# Changing a nanobody against a helix-turn-helix regulator

The target, a helix-turn-helix transcriptional regulator from Bacteroidota: MEKEVLLKNLGERIRKIREQKGITQKQLAHTIGKDQQSVQRLETGRVNPSVYYLYEIAKGLEIEVEFLLAMS

The starting nanobody, numbered sequentially along its chain: EVQLVESGGGLVQPGGSLRLSCAASGRTDGISAMGWYRQAPGKGRELVAGILSPGDLKGYADSVKGRFTISRDNAKNTLYLQMNSLRPEDTAVYYCAFNVRLRGGPIGPLIRYWGQGTLVTVSS

Predicted structure:
């Protein structure tokens, strides 16, 4: 799988999970000490996130990181 | 404490179907996620399908997408996996898992509970 496709798919999964939990990008960003633009870039596949960033996102969404990575 | 019991595994021919069930008992308040995992002989465990709570967002591994359907019955605290168009590579022990947020625990940790597993064999 090419990097660009993987990052787009990951970003879409994060967006779907966040929206299903009723959380805005701003709220998620605030919970993890980031700004809304950081979350927006991640969700649109424009960032190759660090492992720690993914852990922060998963924690902010109250899920295990593996559910974040494996759900498509 | 949560106890999970899987059922529904067995031997099927390629192209066949099976439906797995996972009955949960005990304290089931605070469920944040539920999932089916599988482990083929000599391989690591992999997530097959999951449902998040609240909102019931579902997700599937690419290898099963379009063939497997995860669902749940909240009134019975039961998780299901409908497996259609089975292939020999789907042969594995299938485990259910529930992630539960403990309200009385230190800092509210997520605890994962596992079932005992149910064997699915797809013979060519």
């Amino acid at each position: 799988m090419e990097k660009e496709v993987l990052l787009k798919n990951l970003g879409e999964r994060i967006r779907k999970i966040r929206e299903q939990k009723g959380i805005t990008q701003k709220q998620l960003a605030h919970t993890i000490g980031k700004d809304q633009q950081s979350v927006q870039r991640l969700e649109t596949g424009r960032v190759n996130p660090s492992v720690y960033y993914l852990y922060e996102i998963a924690k902010g969404l109250e899920i295990e990181v593996e559910f974040l990575l494996a759900m498509s | 404490e949560v106890q999970l019991v899987e059922s529904g595994g067995g031997l099927v021919q390629p192209g066949g179907s099976l439906r797995l069930s996972c009955a949960a008992s005990g304290r089931t308040d605070g469920i944040s996620a539920m999932g089916w995992y599988r482990q083929a002989p000599g391989k690591g465990r992999e997530l097959v399908a999951g449902i998040l709570s609240p909102g019931d967002l579902k997700g599937y591994a690419d290898s099963v997408k379009g063939r497997f359907t995860i669902s749940r019955d909240n009134a019975k605290n039961t998780l299901y996996l409908q497996m259609n168009s089975l292939r020999p590579e789907d042969t594995a022990v299938y485990y259910c898992a529930f992630n539960v947020r403990l309200r009385g625990g230190p800092i509210g940790p997520l605890i994962r509970y596992w079932g005992q597993g149910t064997l699915v064999t797809v013979s060519s």

The site combines the target's hydrophobic I17, I63, F67 and M71 with its polar K16, Q20 and K21 and its acidic E62, E64 and E66. The nanobody's CDR2 loop lies along the helix bearing Q20, while CDR3 meets the acidic stretch. All structures and binding effects here are computed, not measured.

## Mutant 1

Predicted affinity after changing G to T at position 55 turns out lower. This CDR2 glycine makes a backbone hydrogen bond to target Q20, and with threonine no reliable pose emerges. The loop may need a backbone shape that glycine adopts more easily.

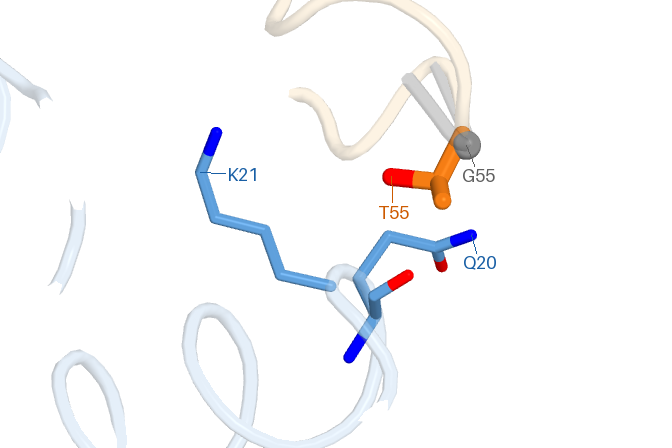
G to T at position 55, overlaid on the earlier pose near target Q20 and K21, with the old side chain gray, the new orange and target residues blue. Each close-up shows one of several predicted models, with close polar atoms joined by dashes; the description keeps to bonds found in a majority of the models.

## Mutant 2

All told, the mutant with G to E at position 50 is predicted to bind more weakly. The CDR2 glycine only grazes target F67 and M71, and the mutant cannot be placed with confidence. A charged side chain probably fits poorly against these hydrophobic residues.

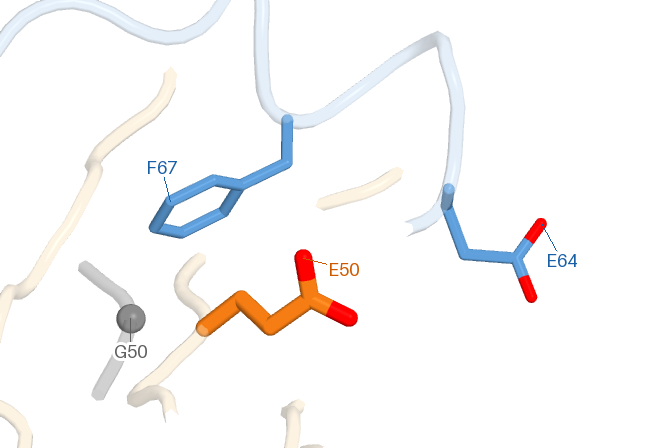
G to E at position 50, with target E64 and F67.

## Mutant 3

CDR1 receives a change, A to V at position 33. The predicted outcome is improved binding, making this the current lead. Alanine rests on target F67, while valine also reaches I63, plausibly filling a hydrophobic gap. Binder D56 and K58 gain backbone hydrogen bonds to target Q20 and R13, respectively, although binder L47 leaves F67.

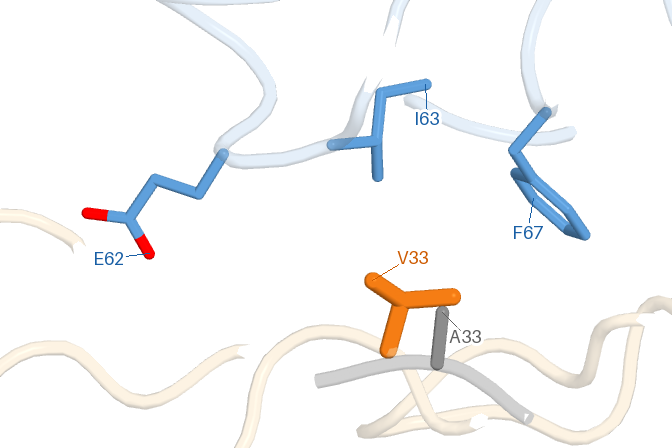
A to V at position 33, with target E62, I63 and F67.

## Mutant 4

The model suggests that S to T at position 32 loosens binding. This CDR1 serine hydrogen-bonds to target K21 and the backbone of E62. Threonine keeps the hydroxyl but yields no trustworthy pose, perhaps because its branch sits awkwardly so near the backbone.

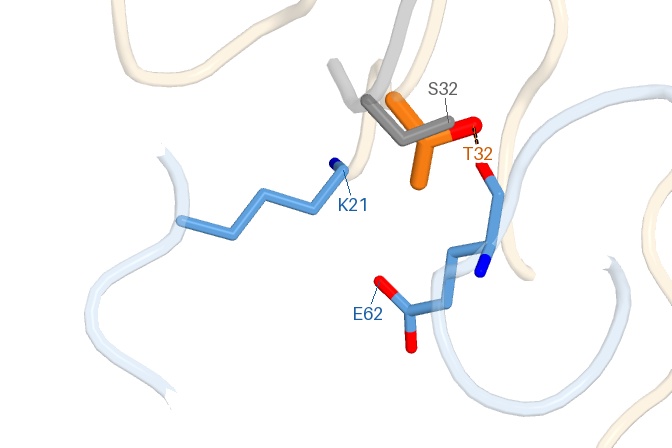
S to T at position 32, with target K21 and E62.

## Mutant 5

Predicted affinity with V to I at position 33 and R to Y at position 112 is essentially unchanged, so neither is kept. Isoleucine covers target I63 and F67 just as valine does. In CDR3, tyrosine trades salt bridges with target E64 and E66 for a hydrogen bond to E64. The changes may be neutral or may offset each other.

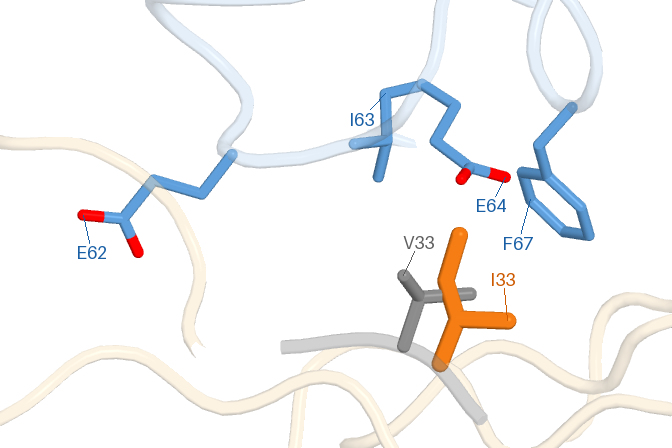
V to I at position 33, with target E62, I63, E64 and F67.

## Mutant 6

The mutant with L to V at position 57 is predicted to bind far more strongly and becomes the current lead. Like leucine, valine lies against target K16 and I17, but it adds packing and a backbone hydrogen bond with Q20. Binder D56 also gains a side-chain hydrogen bond to Q20. The smaller residue seems to let CDR2 settle against the helix.

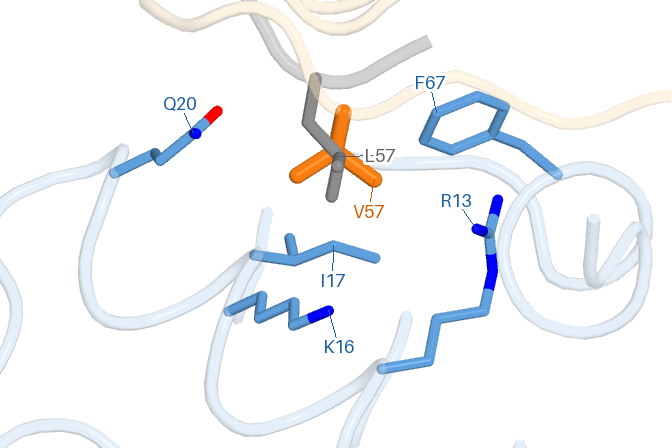
L to V at position 57, with target R13, K16, I17, Q20 and F67.

## Mutant 7

The changes are K to T at position 58 and I to P at position 107. Predicted binding improves, and both enter the current lead. Threonine keeps the backbone hydrogen bond to target R13 and adds one to S72. In CDR3, proline stays on target T31 but exchanges K59 for E62. Binder Y37 and R112 lose their polar links to target E66. Neither change can be credited alone.

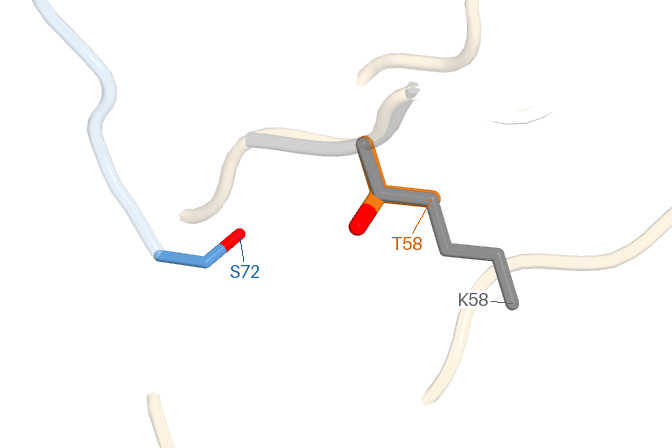
K to T at position 58, with target S72.

## Mutant 8

Modeling suggests that L to W at position 52, G to F at position 59 and L to K at position 110 together loosen binding greatly. No dependable pose remains. In the current lead, L52 sits on target I17, Q20 and F67, G59 skims the surface nearby, and L110 covers target E62 and I63. Crowding in CDR2 or a buried charge in CDR3 could be responsible.

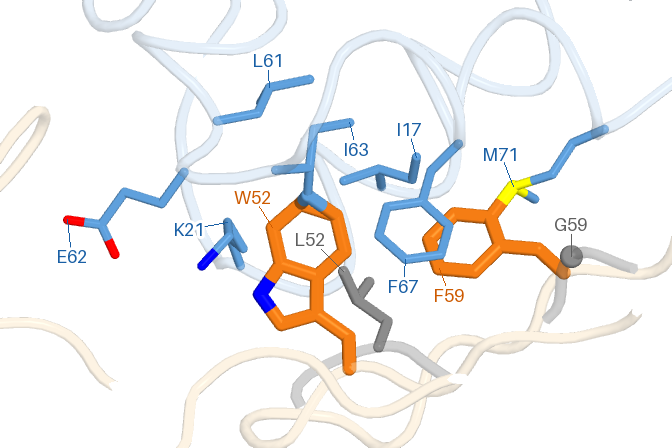
L to W at position 52 and G to F at position 59, with target residues including I17, I63, F67 and M71.

## Mutant 9

Predicted affinity following L to I at position 52 is much lower. Isoleucine keeps target I17 and F67 but exchanges Q20 for I63, and binder D56 and V57 lose their hydrogen bonds to Q20. New framework contacts do not compensate. Since these side chains are equal in size, shape probably matters in positioning the loop.

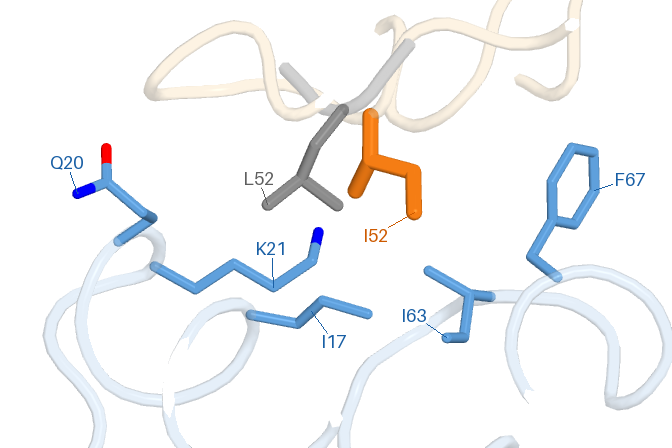
L to I at position 52, with target I17, Q20, K21, I63 and F67.

## Mutant 10

The mutant with S to H at position 32, P to L at position 54 and R to H at position 101 is expected to bind far more weakly. H32 preserves serine's hydrogen bonds, and L54, like proline, only brushes target Q20. In CDR3, H101 replaces a salt bridge to target E62 with a hydrogen bond. Losing that charge may hurt, but the contacts do not clearly explain so large a drop.

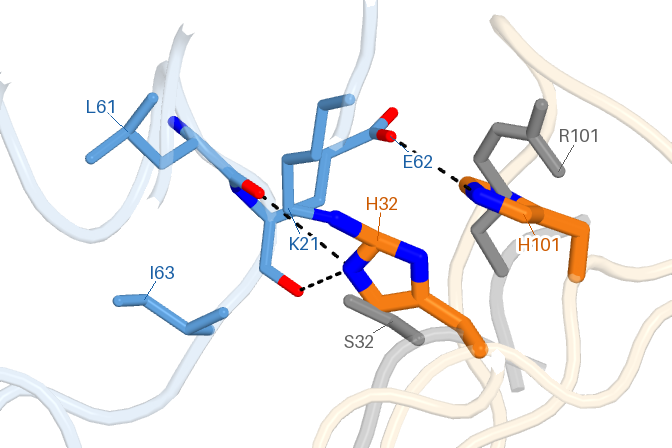
S to H at position 32 and R to H at position 101, with target K21, L61, E62 and I63.

## Mutant 11

The change is V to I at position 57, and the predicted outcome is a decline. Isoleucine packs against target K16, I17 and Q20, yet the hydrogen bonds from binder positions 56 and 57 to Q20 disappear. As with leucine, one carbon more than valine appears to be too much.

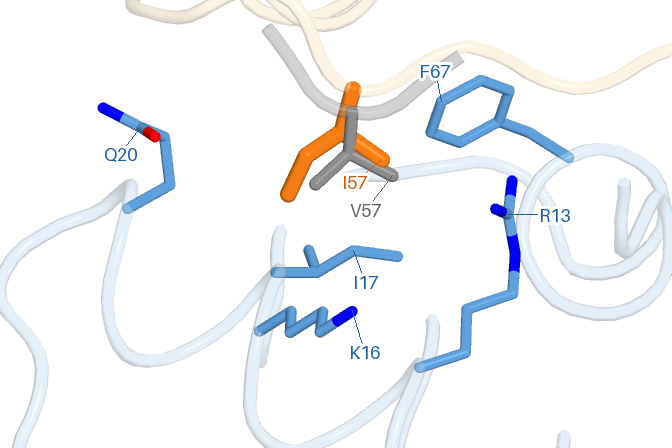
V to I at position 57, with target R13, K16, I17, Q20 and F67.

## Mutant 12

The modeled complex suggests that N to T at position 99, R to K at position 101 and P to Q at position 107 tighten binding. All of these CDR3 changes join the current lead. Asparagine scarcely meets target E64, whereas threonine packs against it and forms a hydrogen bond. Lysine preserves the salt bridge to target E62, and glutamine gives up proline's packing, merely grazing target K59. Binder R112 regains its salt bridge to target E66. A better fit to the acidic stretch is plausible, though no change is isolated.

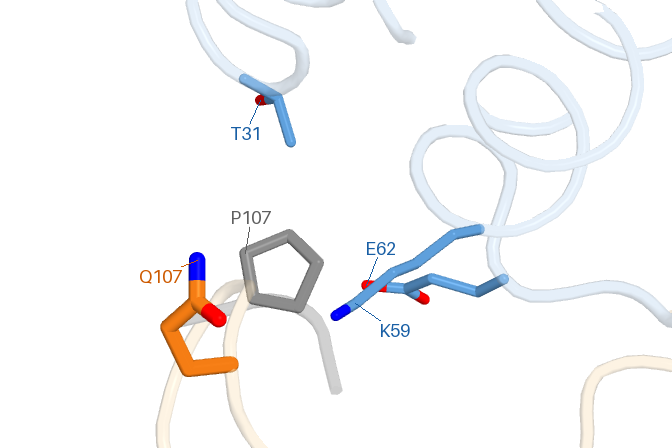
P to Q at position 107, with target T31, K59 and E62.

## Mutant 13

Predicted affinity with G to N at position 30, V to L at position 57 and T to K at position 58 turns out far lower. Position 30, in CDR1, has no lasting target contact either way. The CDR2 reversions lose backbone hydrogen bonds to target Q20 and R13, and binder D56 loses its side-chain bond to Q20. This agrees with mutant 6, though leucine may not be the only cause.

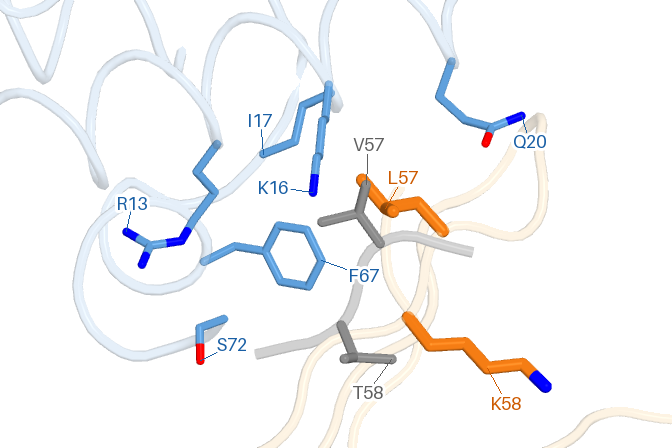
V to L at position 57 and T to K at position 58, with target residues including R13, I17, Q20 and S72.

## Mutant 14

All told, the mutant with G to Y at position 59 is predicted to bind much more weakly. Glycine lightly touches target R13, F67 and A70. Tyrosine packs against A70 and M71, but hydrogen bonds vanish between binder S32 and target K21, and between binder K65 and the target's M71 backbone. The added bulk probably shifts the whole nanobody.

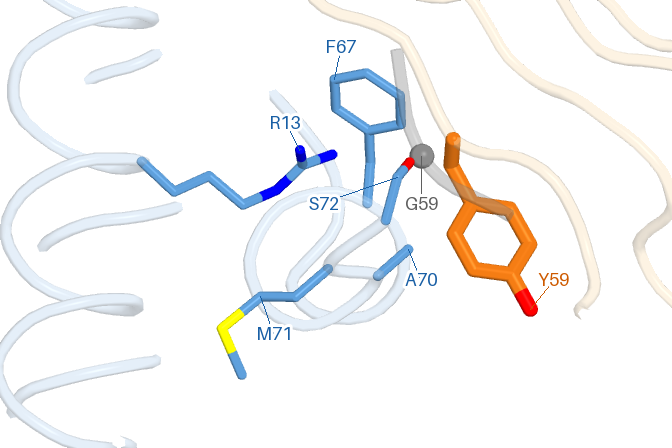
G to Y at position 59, with target R13, F67, A70, M71 and S72.

## Mutant 15

The changes are L to V at position 52 and G to N at position 59. The predicted outcome is a steep decline. Valine only skims target I17 and K21, giving up leucine's broad packing, while asparagine presses on target R13. CDR2 may be underfilled at one position and crowded at the other.

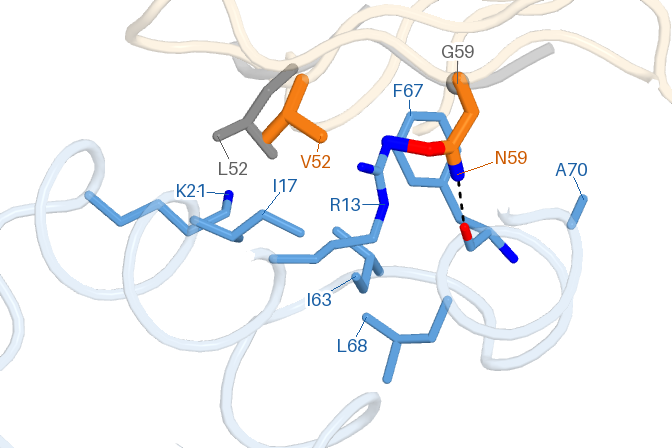
L to V at position 52 and G to N at position 59, with target residues including R13, I17, K21 and F67.

## Mutant 16

The model suggests that R to P at position 103 leaves binding about the same, and the current lead stands. Neither residue at this CDR3 position contacts the target consistently, which may explain the tolerance.

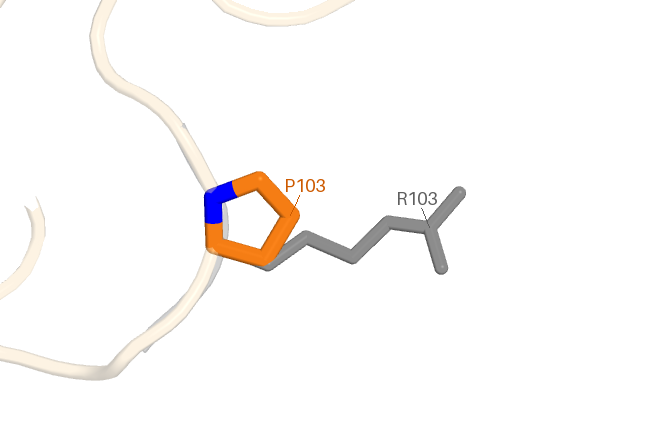
R to P at position 103, with no target residue close enough to draw.

## Mutant 17

Predicted affinity following T to P at position 58 and G to R at position 59 is far lower. Proline, which lacks a backbone NH, loses the hydrogen bond to target R13. Arginine lies against target F67 and M71, a poor chemical match for its charge, and binder D56 loses its backbone bond to target Q20. Either change could contribute.

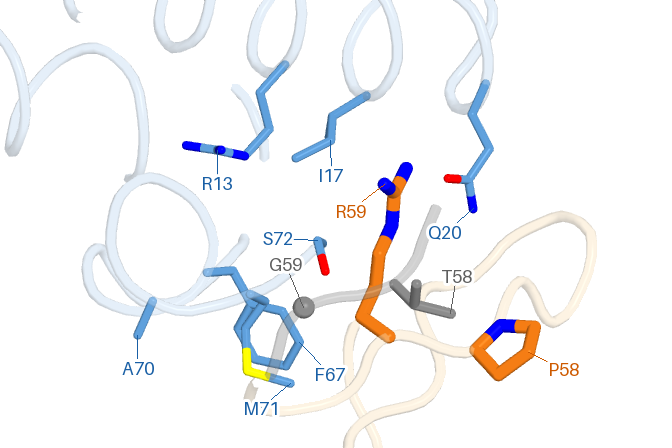
T to P at position 58 and G to R at position 59, with target residues including R13, F67, A70 and M71.

## Mutant 18

The mutant with P to T at position 54 is predicted to bind much like the current lead and is not kept. Proline lies at the fringe of target Q20 and K21, while threonine hydrogen-bonds to the Q20 backbone. That bond may only repay the cost of displacing water or relaxing the loop.

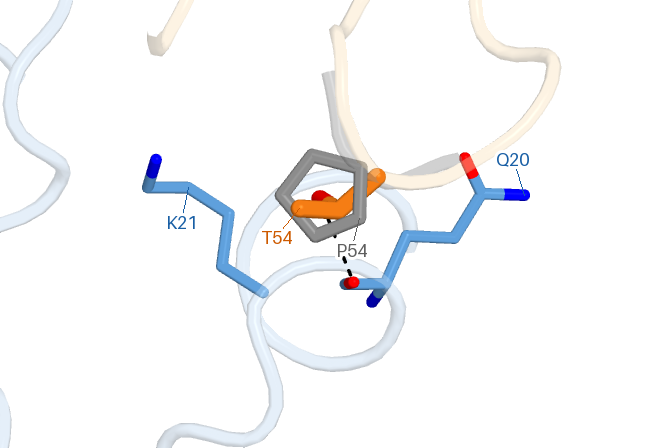
P to T at position 54, with target Q20 and K21.

## What the predictions favor

The best design overall is mutant 12: EVQLVESGGGLVQPGGSLRLSCAASGRTDGISVMGWYRQAPGKGRELVAGILSPGDVTGYADSVKGRFTISRDNAKNTLYLQMNSLRPEDTAVYYCAFTVKLRGGPQGPLIRYWGQGTLVTVSS

It carries V33, V57, T58, T99, K101 and Q107, has a confidently modeled interface, and is predicted to bind far more strongly than the starting nanobody.

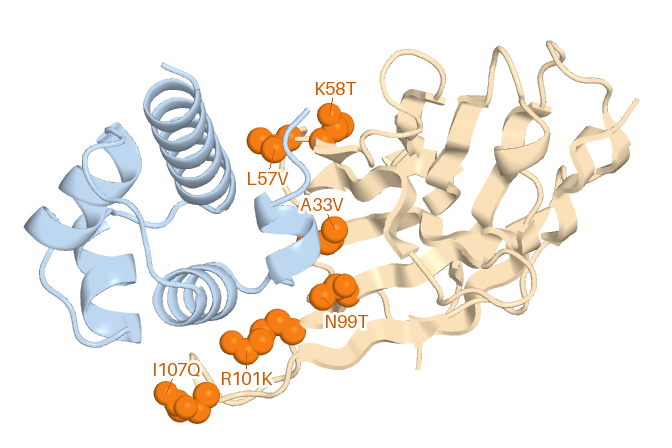
The final complex, with the target pale blue, the binder pale orange and side chains that differ from the start as orange spheres.

The predictions favor closely fitted hydrophobic side chains: valine at binder position 33 on target I63 and F67, leucine at 52 between target I17 and F67, and valine at 57 against the Q20 helix. Around them, binder D56 and V57 hydrogen-bond to target Q20, T58 to R13, and S32 to K21 and E62.

Along the target's acidic stretch, the favored design places a hydroxyl at binder position 99, positive charges at 101 and 112, and leucine at 110, although none is tested alone.

The predictions argue against replacing the binder's glycines at 50, 55 and 59, putting threonine at 32, reshaping L52 or enlarging V57. Above all, they disfavor added packing that costs the surrounding hydrogen bonds.